# An antibody Fv against ribonuclease VapC

The binder, an antibody Fv, covers a largely helical face of ribonuclease VapC from Acidobacteriota, where hydrophobic side chains lie among charged ones. Every structure and every verdict on binding here comes from computation, not experiment.

Target: MSVGRKPSVSSPVVLDTSAIVALLDEEPGADLVRSVIFNAAISAVTLAEAYSILSKRGQDGIAALSEIRFAIEHVIPFTEDQAETAGALRGPTKHAGLSLGDRACIALAIALGVELYTADRIWATLNLPCTIKLIR

Starting design: VH: EVQLVESGGGLVQPKGSLKLSCAASGFEFEDVWANWVRQAPGKGLEWVARIRPKSDGNVTYYADSVKDRFTISRDDSQSMLYLQMNNLKTEDTAMYYCVRWHFEYWGQGTSVTVSS VL: DIQMTQSPASLSASVGETVTITCRASGNVRFFLAWFQQKQGKSPQLLVYNVNVLADGVPSRFSGSGSGTQYSLKINSLQPEDFGSYYCQHNGEKSTTFGGGTKLEIK

Structure prediction before any mutation:
């Protein structure tokens, strides 16, 4: 018989790179990311972006990402179906300058049918086929 | 429903051995870190060991008090966590809990008594 | 390893009072700071995680706060069911450390 109090068992939420960085750097919105991080999923592409950004900070950045990876239960592979979705997103998002990495993150949220948490306000203006939750 | 059920506790003499088990259900056990925590009678909580998910190579970590005497292991095909305890000492007497990754789920515990 | 120094070790209070339990870390715990409640004869239960996030089902009279090395659990309007032991915790990647505990007794 288990004893516990847990975060919600509902569908996970997806975090983009800006949400992860906001948590690490204690930016506005960090509290919201802390509240959902045990129920978060991230794309393997988002993880690669985070490593790229944080490795520039040397060993401290690598250690910080290891701690975040410890908190996040799900890292999801970038699949062929997701690649098709990310490709289809280029046209509708070109004017906003979304990178392939951004579109991979969005493709994951679409595939899972869940909310995507981001600090990037322009994503909320794009009529994306997933729900955008601004962390700030 | 998440469940963690410990077993294998009992009375054992000093320098003896005992193997604890924890049966997990209601989640994908292979995807999570898992822990053992103990509590001596009338005392506080003491973390004992943890093991990483299979995808991370099943790397293990131990409290200094049990290092080289205890071995944590897992069998993901059966959703089981284990704690092999060797060279037991009276100070290892405690309730032993199986605990999930974020310490959000605890088993009911299994009691170990090390006494002559 | 991070050491967690918890105080007080015991505390008596009346129903309706507000109490605060503190925990000092020997190093940076980032946001990996949690609080647990343990009633006599039961397994511990998560109350607060990531410094200030209430676990599911925890009444709003509980709150966590802190930063750096100093953290607190506050219980407003103490109820009879709050009697028991409380532990802070740092849950690091390579080890976990609990505070020494606080036994909360009703006057």
């Amino acid at each position: 018989m288990s004893v516990g109090r847990k975060p919600s068992v509902s569908s996970p939420v997806v975090l983009d790179t800006s949400a992860i960085v906001a948590l690490l750097d204690e930016e506005p919105g960090a509290d919201l990311v802390r509240s959902v991080i045990f129920n978060a999923a991230i794309s393997a592409v988002t993880l690669a972006e985070a490593y790229s950004i944080l490795s520039k900070r040397g060993q401290d950045g690598i250690a910080a990402l290891s701690e975040i990876r410890f908190a996040i239960e799900h890292v999801i592979p970038f699949t062929e179906d997701q690649a098709e979705t990310a490709g289809a997103l280029r046209g509708p998002t070109k004017h906003a300058g979304l990178s392939l990495g951004d579109r991979a993150c969005i493709a994951l949220a679409i595939a899972l049918g869940v909310e995507l948490y981001t600090a990037d306000r322009i994503w909320a203006t794009l009529n994306l086929p997933c729900t955008i939750k601004l962390i700030r | 429903e998440v469940q963690l059920v410990e077993s294998g506790g009992g009375l054992v003499q000093p320098k003896g051995s005992l193997k604890l088990s924890c049966a997990a259900s209601g989640f994908e056990f292979e995807d999570v870190w898992a822990n053992w925590v103990r509590q001596a009678p009338g005392k506080g909580l003491e973390w004992v060991a943890r093991i990483r998910p299979k995808s991370d190579g099943n790397v293990t970590y131990y409290a200094d008090s049990v290092k080289d005497r205890f071995t944590i292991s897992r069998d993901d095909s059966q959703s089981m966590l284990y704690l092999q305890m060797n060279n037991l000492k009276t100070e290892d007497t405690a309730m032993y809990y199986c605990v999930r990754w974020h310490f959000e789920y605890w088993g009911q515990g299994t009691s170990v008594t090390v006494s002559s | 390893d991070i050491q967690m120094t918890q105080s007080p070790a015991s505390l008596s209070a009346s129903v309706g009072e507000t109490v605060t339990i503190t925990c000092r870390a020997s190093g940076n715990v980032r946001f990996f700071l949690a609080w647990f409640q343990q009633k006599q004869g039961k397994s511990p239960q998560l109350l607060v995680y990531n410094v200030n996030v209430l676990a599911d089902g925890v009444p709003s009279r509980f709150s966590g706060s802190g930063s750096g090395t100093q953290y607190s659990l506050k219980i407003n309007s103490l109820q009879p069911e709050d009697f028991g032991s409380y532990y802070c915790q740092h849950n690091g990647e390579k080890s976990t450390t609990f505070g020494g505990g606080t036994k909360l007794e009703i006057k």

Residues are numbered sequentially along each chain, not by an antibody convention. Each variant is built on and compared with the incumbent, the best design so far.

## 1. Light-chain Val29 and Val51

With isoleucine in place of both light-chain Val29 and Val51, the variant ranks better and becomes the incumbent. Neither valine contacts the target steadily, and of the replacements only Ile51 reaches it, grazing Arg34. These contacts hardly explain the gain, although the larger side chains may support their loops.

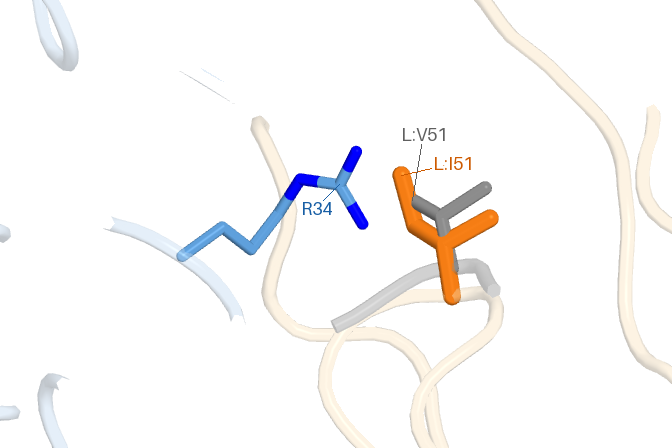
Light-chain Val51 to isoleucine near target Arg34, with the old side chain gray, the new one orange and the target blue. Throughout, dashed lines are the polar contacts of just the one model drawn; the discussion ignores those that don't recur across predictions.

## 2. Heavy-chain Arg50 and Tyr105, light-chain Arg30 and Asn50

This variant has tyrosine in place of heavy-chain Arg50, phenylalanine in place of heavy-chain Tyr105, methionine in place of light-chain Arg30 and glycine in place of light-chain Asn50. Predicted affinity falls sharply, and no reliable binding geometry emerges. In the incumbent, Arg30 forms a salt bridge with target Glu67, while Asn50 lies against target Arg34 and Phe38. Losing those side chains may matter, but the mutations cannot be judged separately.

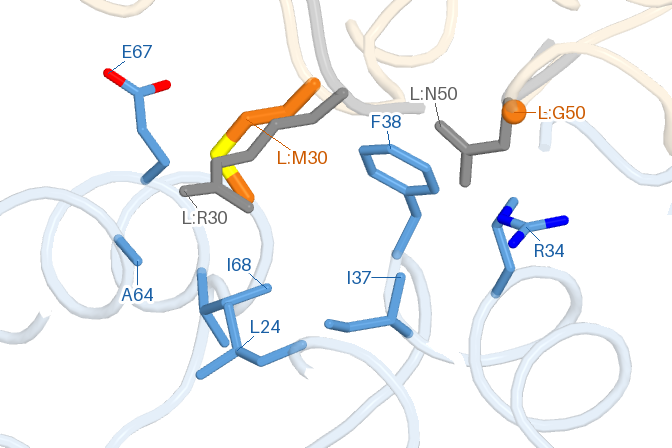
Light-chain Arg30 to methionine and Asn50 to glycine, with target Arg34, Phe38, Ala64 and Glu67.

## 3. Heavy-chain Glu104

Threonine in place of heavy-chain Glu104 is predicted to diminish binding. The glutamate brushes target Gly4 and Arg5, whereas threonine makes no lasting contact. The binder shifts, and heavy-chain Trp101 loses its packing against target Ile72 and Glu73, suggesting an indirect effect on the placement of CDR-H3.

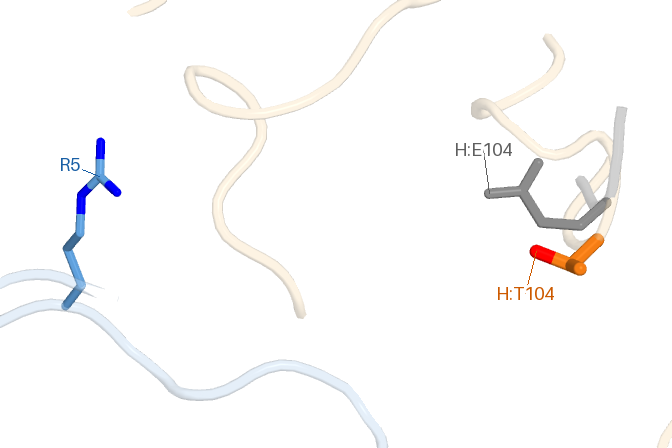
Heavy-chain Glu104 to threonine, with target Arg5.

## 4. Heavy-chain Trp101 and His102, light-chain Phe32 and Asn52

Isoleucine in place of heavy-chain Trp101, methionine in place of heavy-chain His102, asparagine in place of light-chain Phe32 and tyrosine in place of light-chain Asn52 together rank far worse. The complex cannot be modelled with confidence. The three original rings cover target Phe38, Phe70 and Ala71 between them, and Asn52 hydrogen-bonds to target Arg34. Changing so much of the interface at once plausibly disrupts the fit.

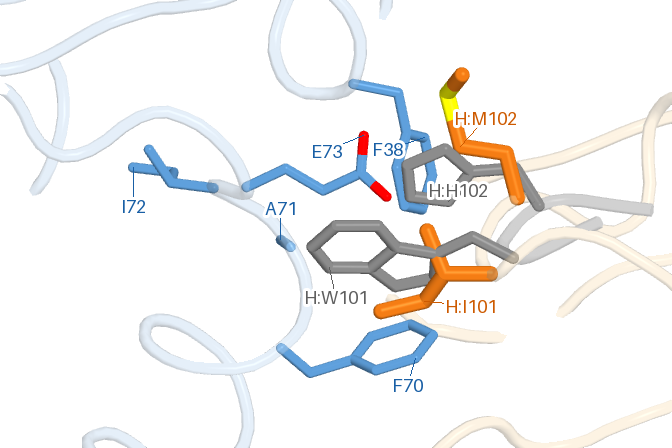
Heavy-chain Trp101 to isoleucine and His102 to methionine, with target Phe38, Phe70, Ala71 and Glu73.

## 5. Light-chain Phe32

Methionine in place of light-chain Phe32, in CDR-L1, is expected to enhance affinity and is carried forward. Like the ring, it rests against target Glu67 and Phe70, but it trades Ala71 for Phe38 and adds a backbone hydrogen bond to Glu67. Heavy-chain His102 gains a bond to the target's Phe70 backbone, while salt bridges to target Glu67 and Glu73 disappear. A flexible hydrophobic side chain may fit between the target's phenylalanines more easily than a rigid ring.

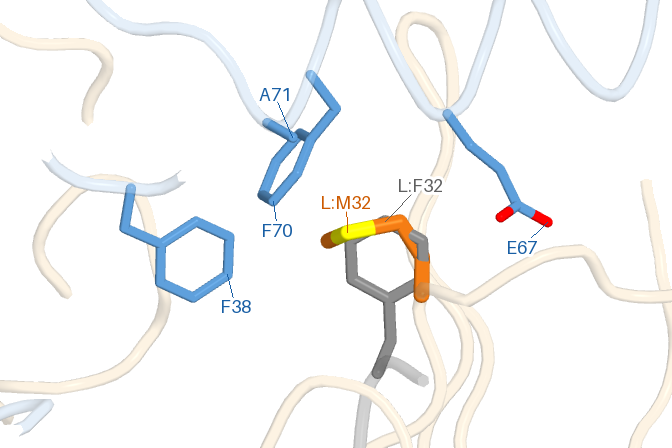
Light-chain Phe32 to methionine, with target Phe38, Glu67, Phe70 and Ala71.

## 6. Heavy-chain Trp33

Predicted affinity falls with methionine in place of heavy-chain Trp33, in CDR-H1. Both residues contact target Phe70, but the binder moves, and heavy-chain Trp101 and His102 lose their hydrogen bonds to that residue's backbone. The broad indole ring probably steadies this arrangement in a way methionine cannot.

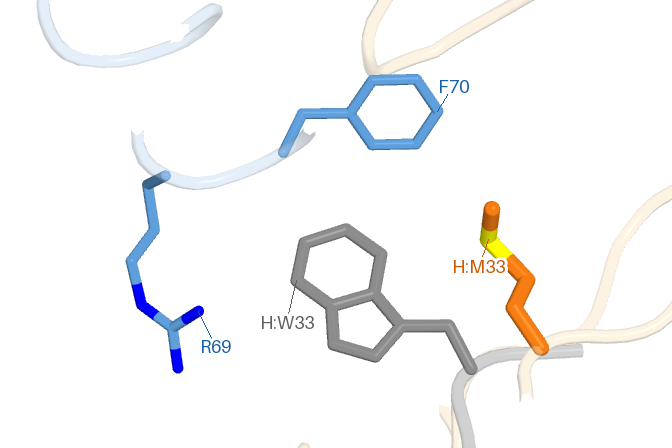
Heavy-chain Trp33 to methionine, with target Arg69 and Phe70.

## 7. Light-chain Tyr49 and Leu54

Serine in place of light-chain Tyr49 and isoleucine in place of light-chain Leu54 leave the ranking about level, so the incumbent stays. The framework tyrosine lies against target Pro7 and Phe38 and bonds to the Ser8 backbone; serine only skims Phe38. Position 54 loses a faint contact with Ser8. These interactions appear dispensable, or are offset by new heavy-chain packing on target Arg69 and Ala71.

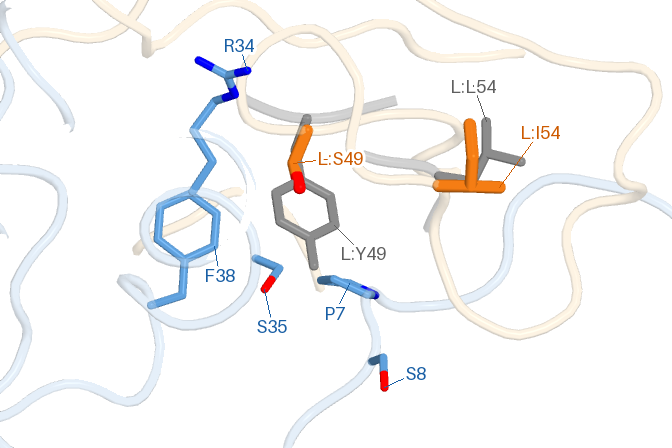
Light-chain Tyr49 to serine and Leu54 to isoleucine, with target Pro7, Ser8 and Phe38.

## 8. Heavy-chain Arg50 and light-chain Ala55

Serine in place of heavy-chain Arg50, with leucine in place of light-chain Ala55, is expected to reduce affinity greatly. The arginine packs against target Phe70 and the alanine against target Arg5, but neither replacement holds a contact. The CDR-H3 hydrogen bonds to the Phe70 backbone also vanish. Serine may be too short to flank the ring, though the leucine could equally be responsible.

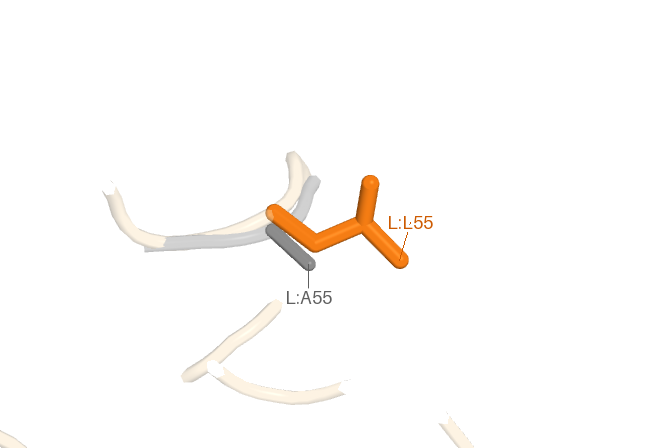
Light-chain Ala55 to leucine, with the old binder laid onto the new pose and no target residue close enough to draw.

## 9. Heavy-chain Trp101 and light-chain Lys94

With glycine in place of heavy-chain Trp101 and serine in place of light-chain Lys94, predicted affinity is essentially unchanged, and neither is kept. Tryptophan covers target Phe70 and Glu73 and bonds to the Phe70 backbone, while glycine scarcely reaches either. Position 94 stays in marginal contact with target Ser66. Heavy-chain Trp33 picks up a bond to the Phe70 backbone, which may compensate for the missing ring.

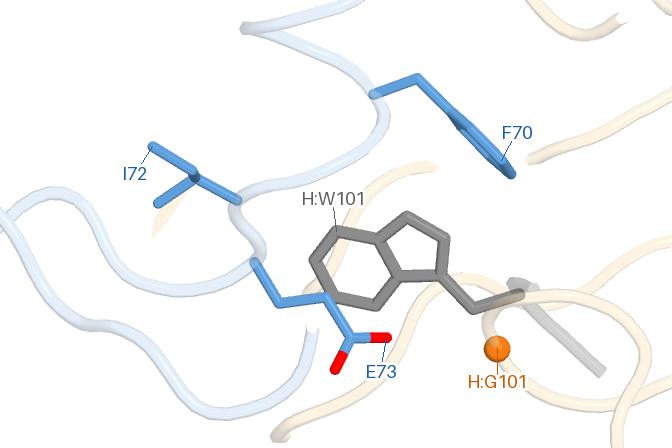
Heavy-chain Trp101 to glycine, with target Phe70, Ile72 and Glu73.

## 10. Light-chain Asn50, Asn52, Leu54 and Asp56

The light chain receives aspartate in place of both Asn50 and Asn52, histidine in place of Leu54 and tyrosine in place of Asp56. The variant ranks far worse. Asp52 turns a hydrogen bond with target Arg34 into a salt bridge, but position 50 loses target Phe38 and position 56 loses target Lys6. The binder shifts, and heavy-chain His102 leaves target Phe70. The added charge evidently does not offset these changes, and it may sit poorly near target Asp31.

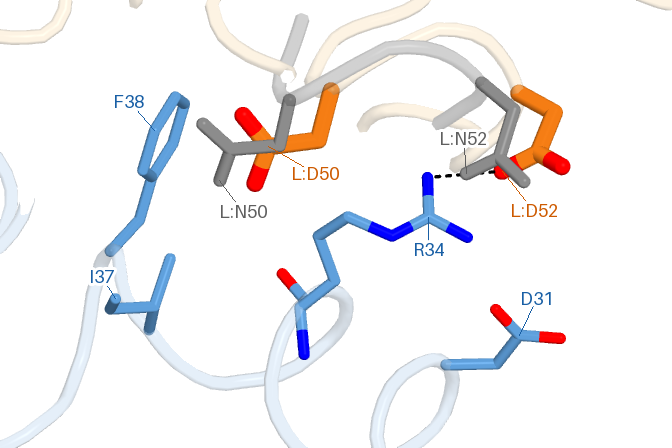
Light-chain Asn50 and Asn52 to aspartate, with target Asp31, Arg34 and Phe38.

## 11. Heavy-chain Asp56, light-chain Asn50, Asn91 and Gly92

Glutamine in place of heavy-chain Asp56, glutamate in place of light-chain Asn50, leucine in place of light-chain Asn91 and isoleucine in place of light-chain Gly92 are predicted to diminish binding severely. Gln56 gains hydrogen bonds to target Arg69 and Glu73, and Ile92 packs against target Ser66 and Glu67. However, Glu50 lacks the asparagine's bond to the target's Arg34 backbone, and heavy-chain Trp101 comes away from target Phe70. New contacts seem to come at the expense of established ones.

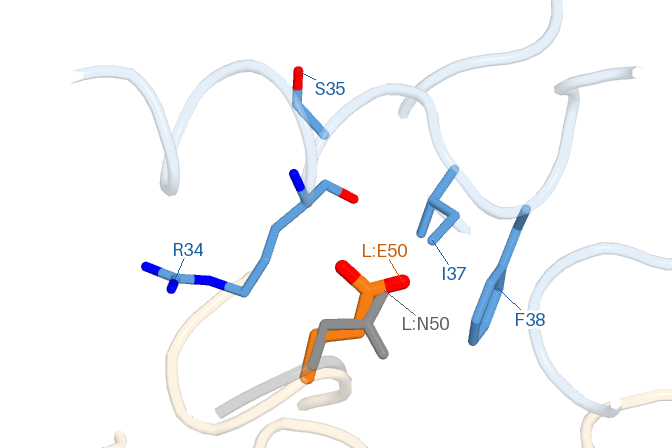
Light-chain Asn50 to glutamate, with target Arg34, Ser35, Ile37 and Phe38.

## 12. Light-chain Asn91

On its own, leucine in place of light-chain Asn91 ranks worse. Both side chains lie against target Phe70, but with leucine present, heavy-chain Phe103 loses that ring and His102 loses its hydrogen bond to target Glu73. The branched side chain may crowd CDR-H3, despite having a hydrophobic partner.

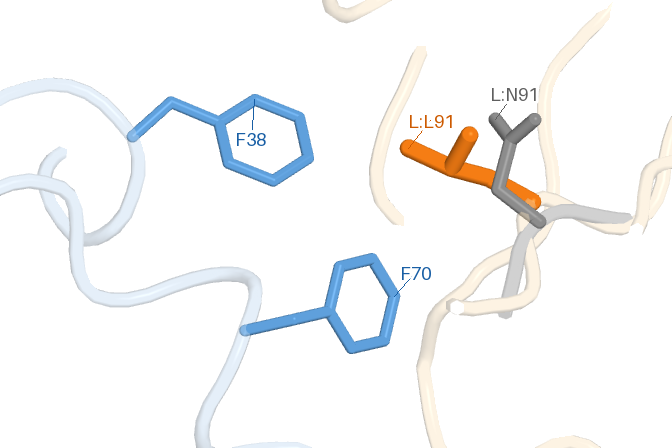
Light-chain Asn91 to leucine near target Phe38 and Phe70, with the old binder laid onto the new pose.

## 13. Heavy-chain Pro53 and Ser55, light-chain Asn91 and Lys94

The variant carries serine in place of heavy-chain Pro53, proline in place of heavy-chain Ser55, glycine in place of light-chain Asn91 and glutamate in place of light-chain Lys94. Predicted affinity rises, and all four enter the incumbent. Neither heavy-chain position contacts the target steadily, Gly91 only grazes Glu67 and Phe70, and position 94 still just reaches Ser66. Heavy-chain His102 gains target Ala71 and light-chain His90 gains target Glu67, while contacts with target Arg5 and Lys6 are lost. Extra room at position 91 would fit the result with leucine, but no mutation here is isolated.

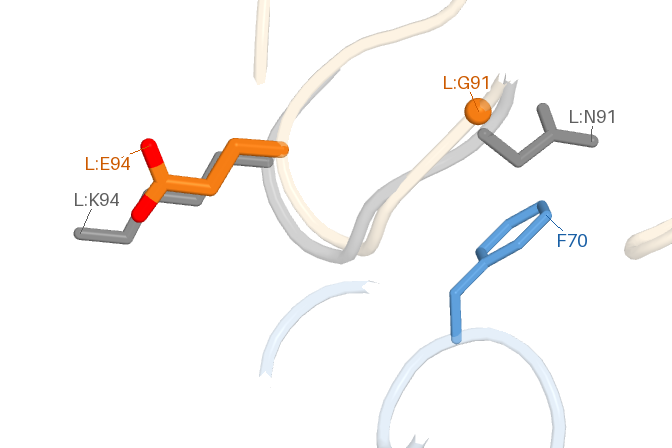
Light-chain Asn91 to glycine and Lys94 to glutamate, with target Phe70.

## 14. Heavy-chain Arg52 and light-chain Gly92

Lysine in place of heavy-chain Arg52 and alanine in place of light-chain Gly92 make no clear difference to the ranking and are not retained. Lysine avoids the arginine's close approach to the like-charged target Arg69, and alanine, like glycine, lightly touches target Ser66 and Phe70. Any relief from repulsion appears small or is cancelled elsewhere.

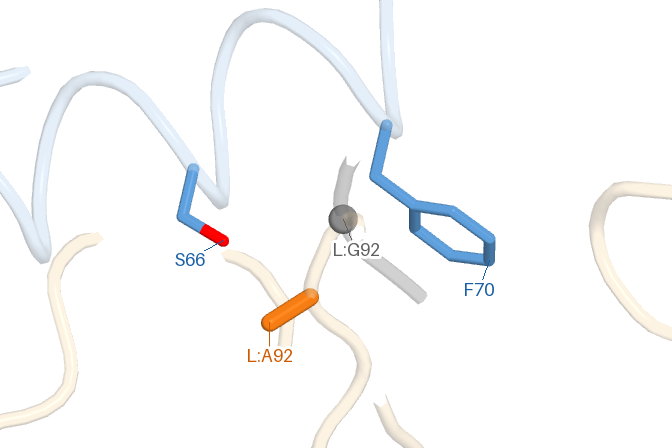
Light-chain Gly92 to alanine, with target Ser66 and Phe70.

## 15. Heavy-chain Tyr105

Aspartate in place of heavy-chain Tyr105 leaves expected affinity about the same, and the incumbent stands. Although the tyrosine touches the target's N-terminal segment in the starting design, neither residue now makes a persistent contact, which probably explains the tolerance.

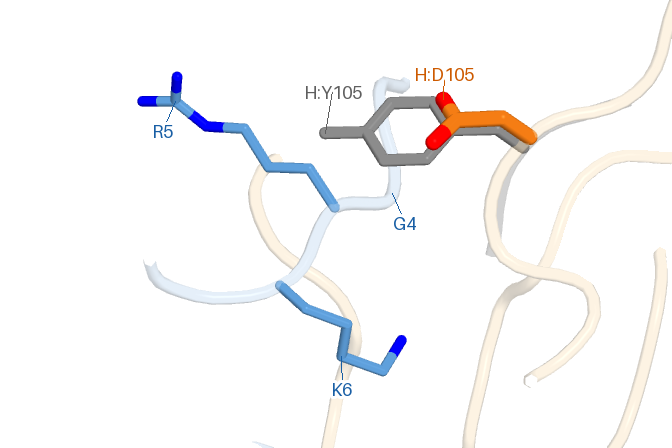
Heavy-chain Tyr105 to aspartate, with target Gly4, Arg5 and Lys6.

## The final design and the target's preferences

Variant 13 is the best overall, ranking far above the start with a confidently modelled interface. It carries heavy-chain Ser53 and Pro55 and light-chain Ile29, Met32, Ile51, Gly91 and Glu94.

Final design: VH: EVQLVESGGGLVQPKGSLKLSCAASGFEFEDVWANWVRQAPGKGLEWVARIRSKPDGNVTYYADSVKDRFTISRDDSQSMLYLQMNNLKTEDTAMYYCVRWHFEYWGQGTSVTVSS VL: DIQMTQSPASLSASVGETVTITCRASGNIRFMLAWFQQKQGKSPQLLVYNINVLADGVPSRFSGSGSGTQYSLKINSLQPEDFGSYYCQHGGEESTTFGGGTKLEIK

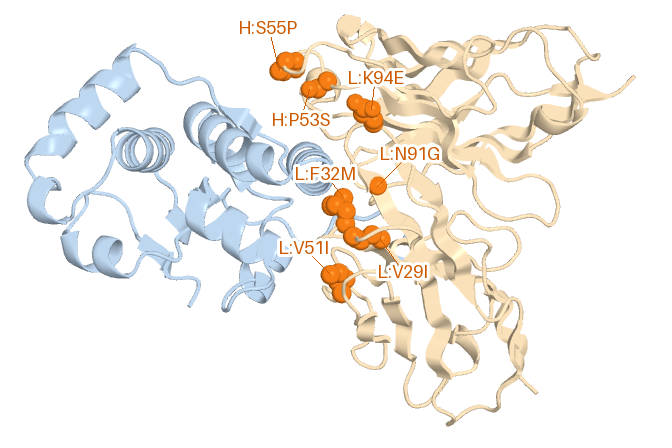
The final complex, with the target pale blue, the binder pale orange and side chains that differ from the start as orange spheres.

The predictions favor a binder that surrounds target Phe70 and reaches Phe38. Single mutations support tryptophan over methionine at heavy-chain 33, flexible methionine over phenylalanine at light-chain 32, and avoiding leucine at light-chain 91, where the best design has glycine. In the model, heavy-chain Arg50 flanks Phe70, His102 combines ring packing with hydrogen bonds, and light-chain Phe31 covers the hydrophobic patch of target Leu23, Leu24, Ile37 and Ile68.

Beside target Arg34, the predictions lean toward neutral hydrogen-bonding asparagines at light-chain 50 and 52, though every replacement there comes with other mutations. Contacts with the target's N-terminal segment appear expendable. What to avoid, by these predictions, is adding bulk or charge that gains a local contact while drawing CDR-H3 away from Phe70.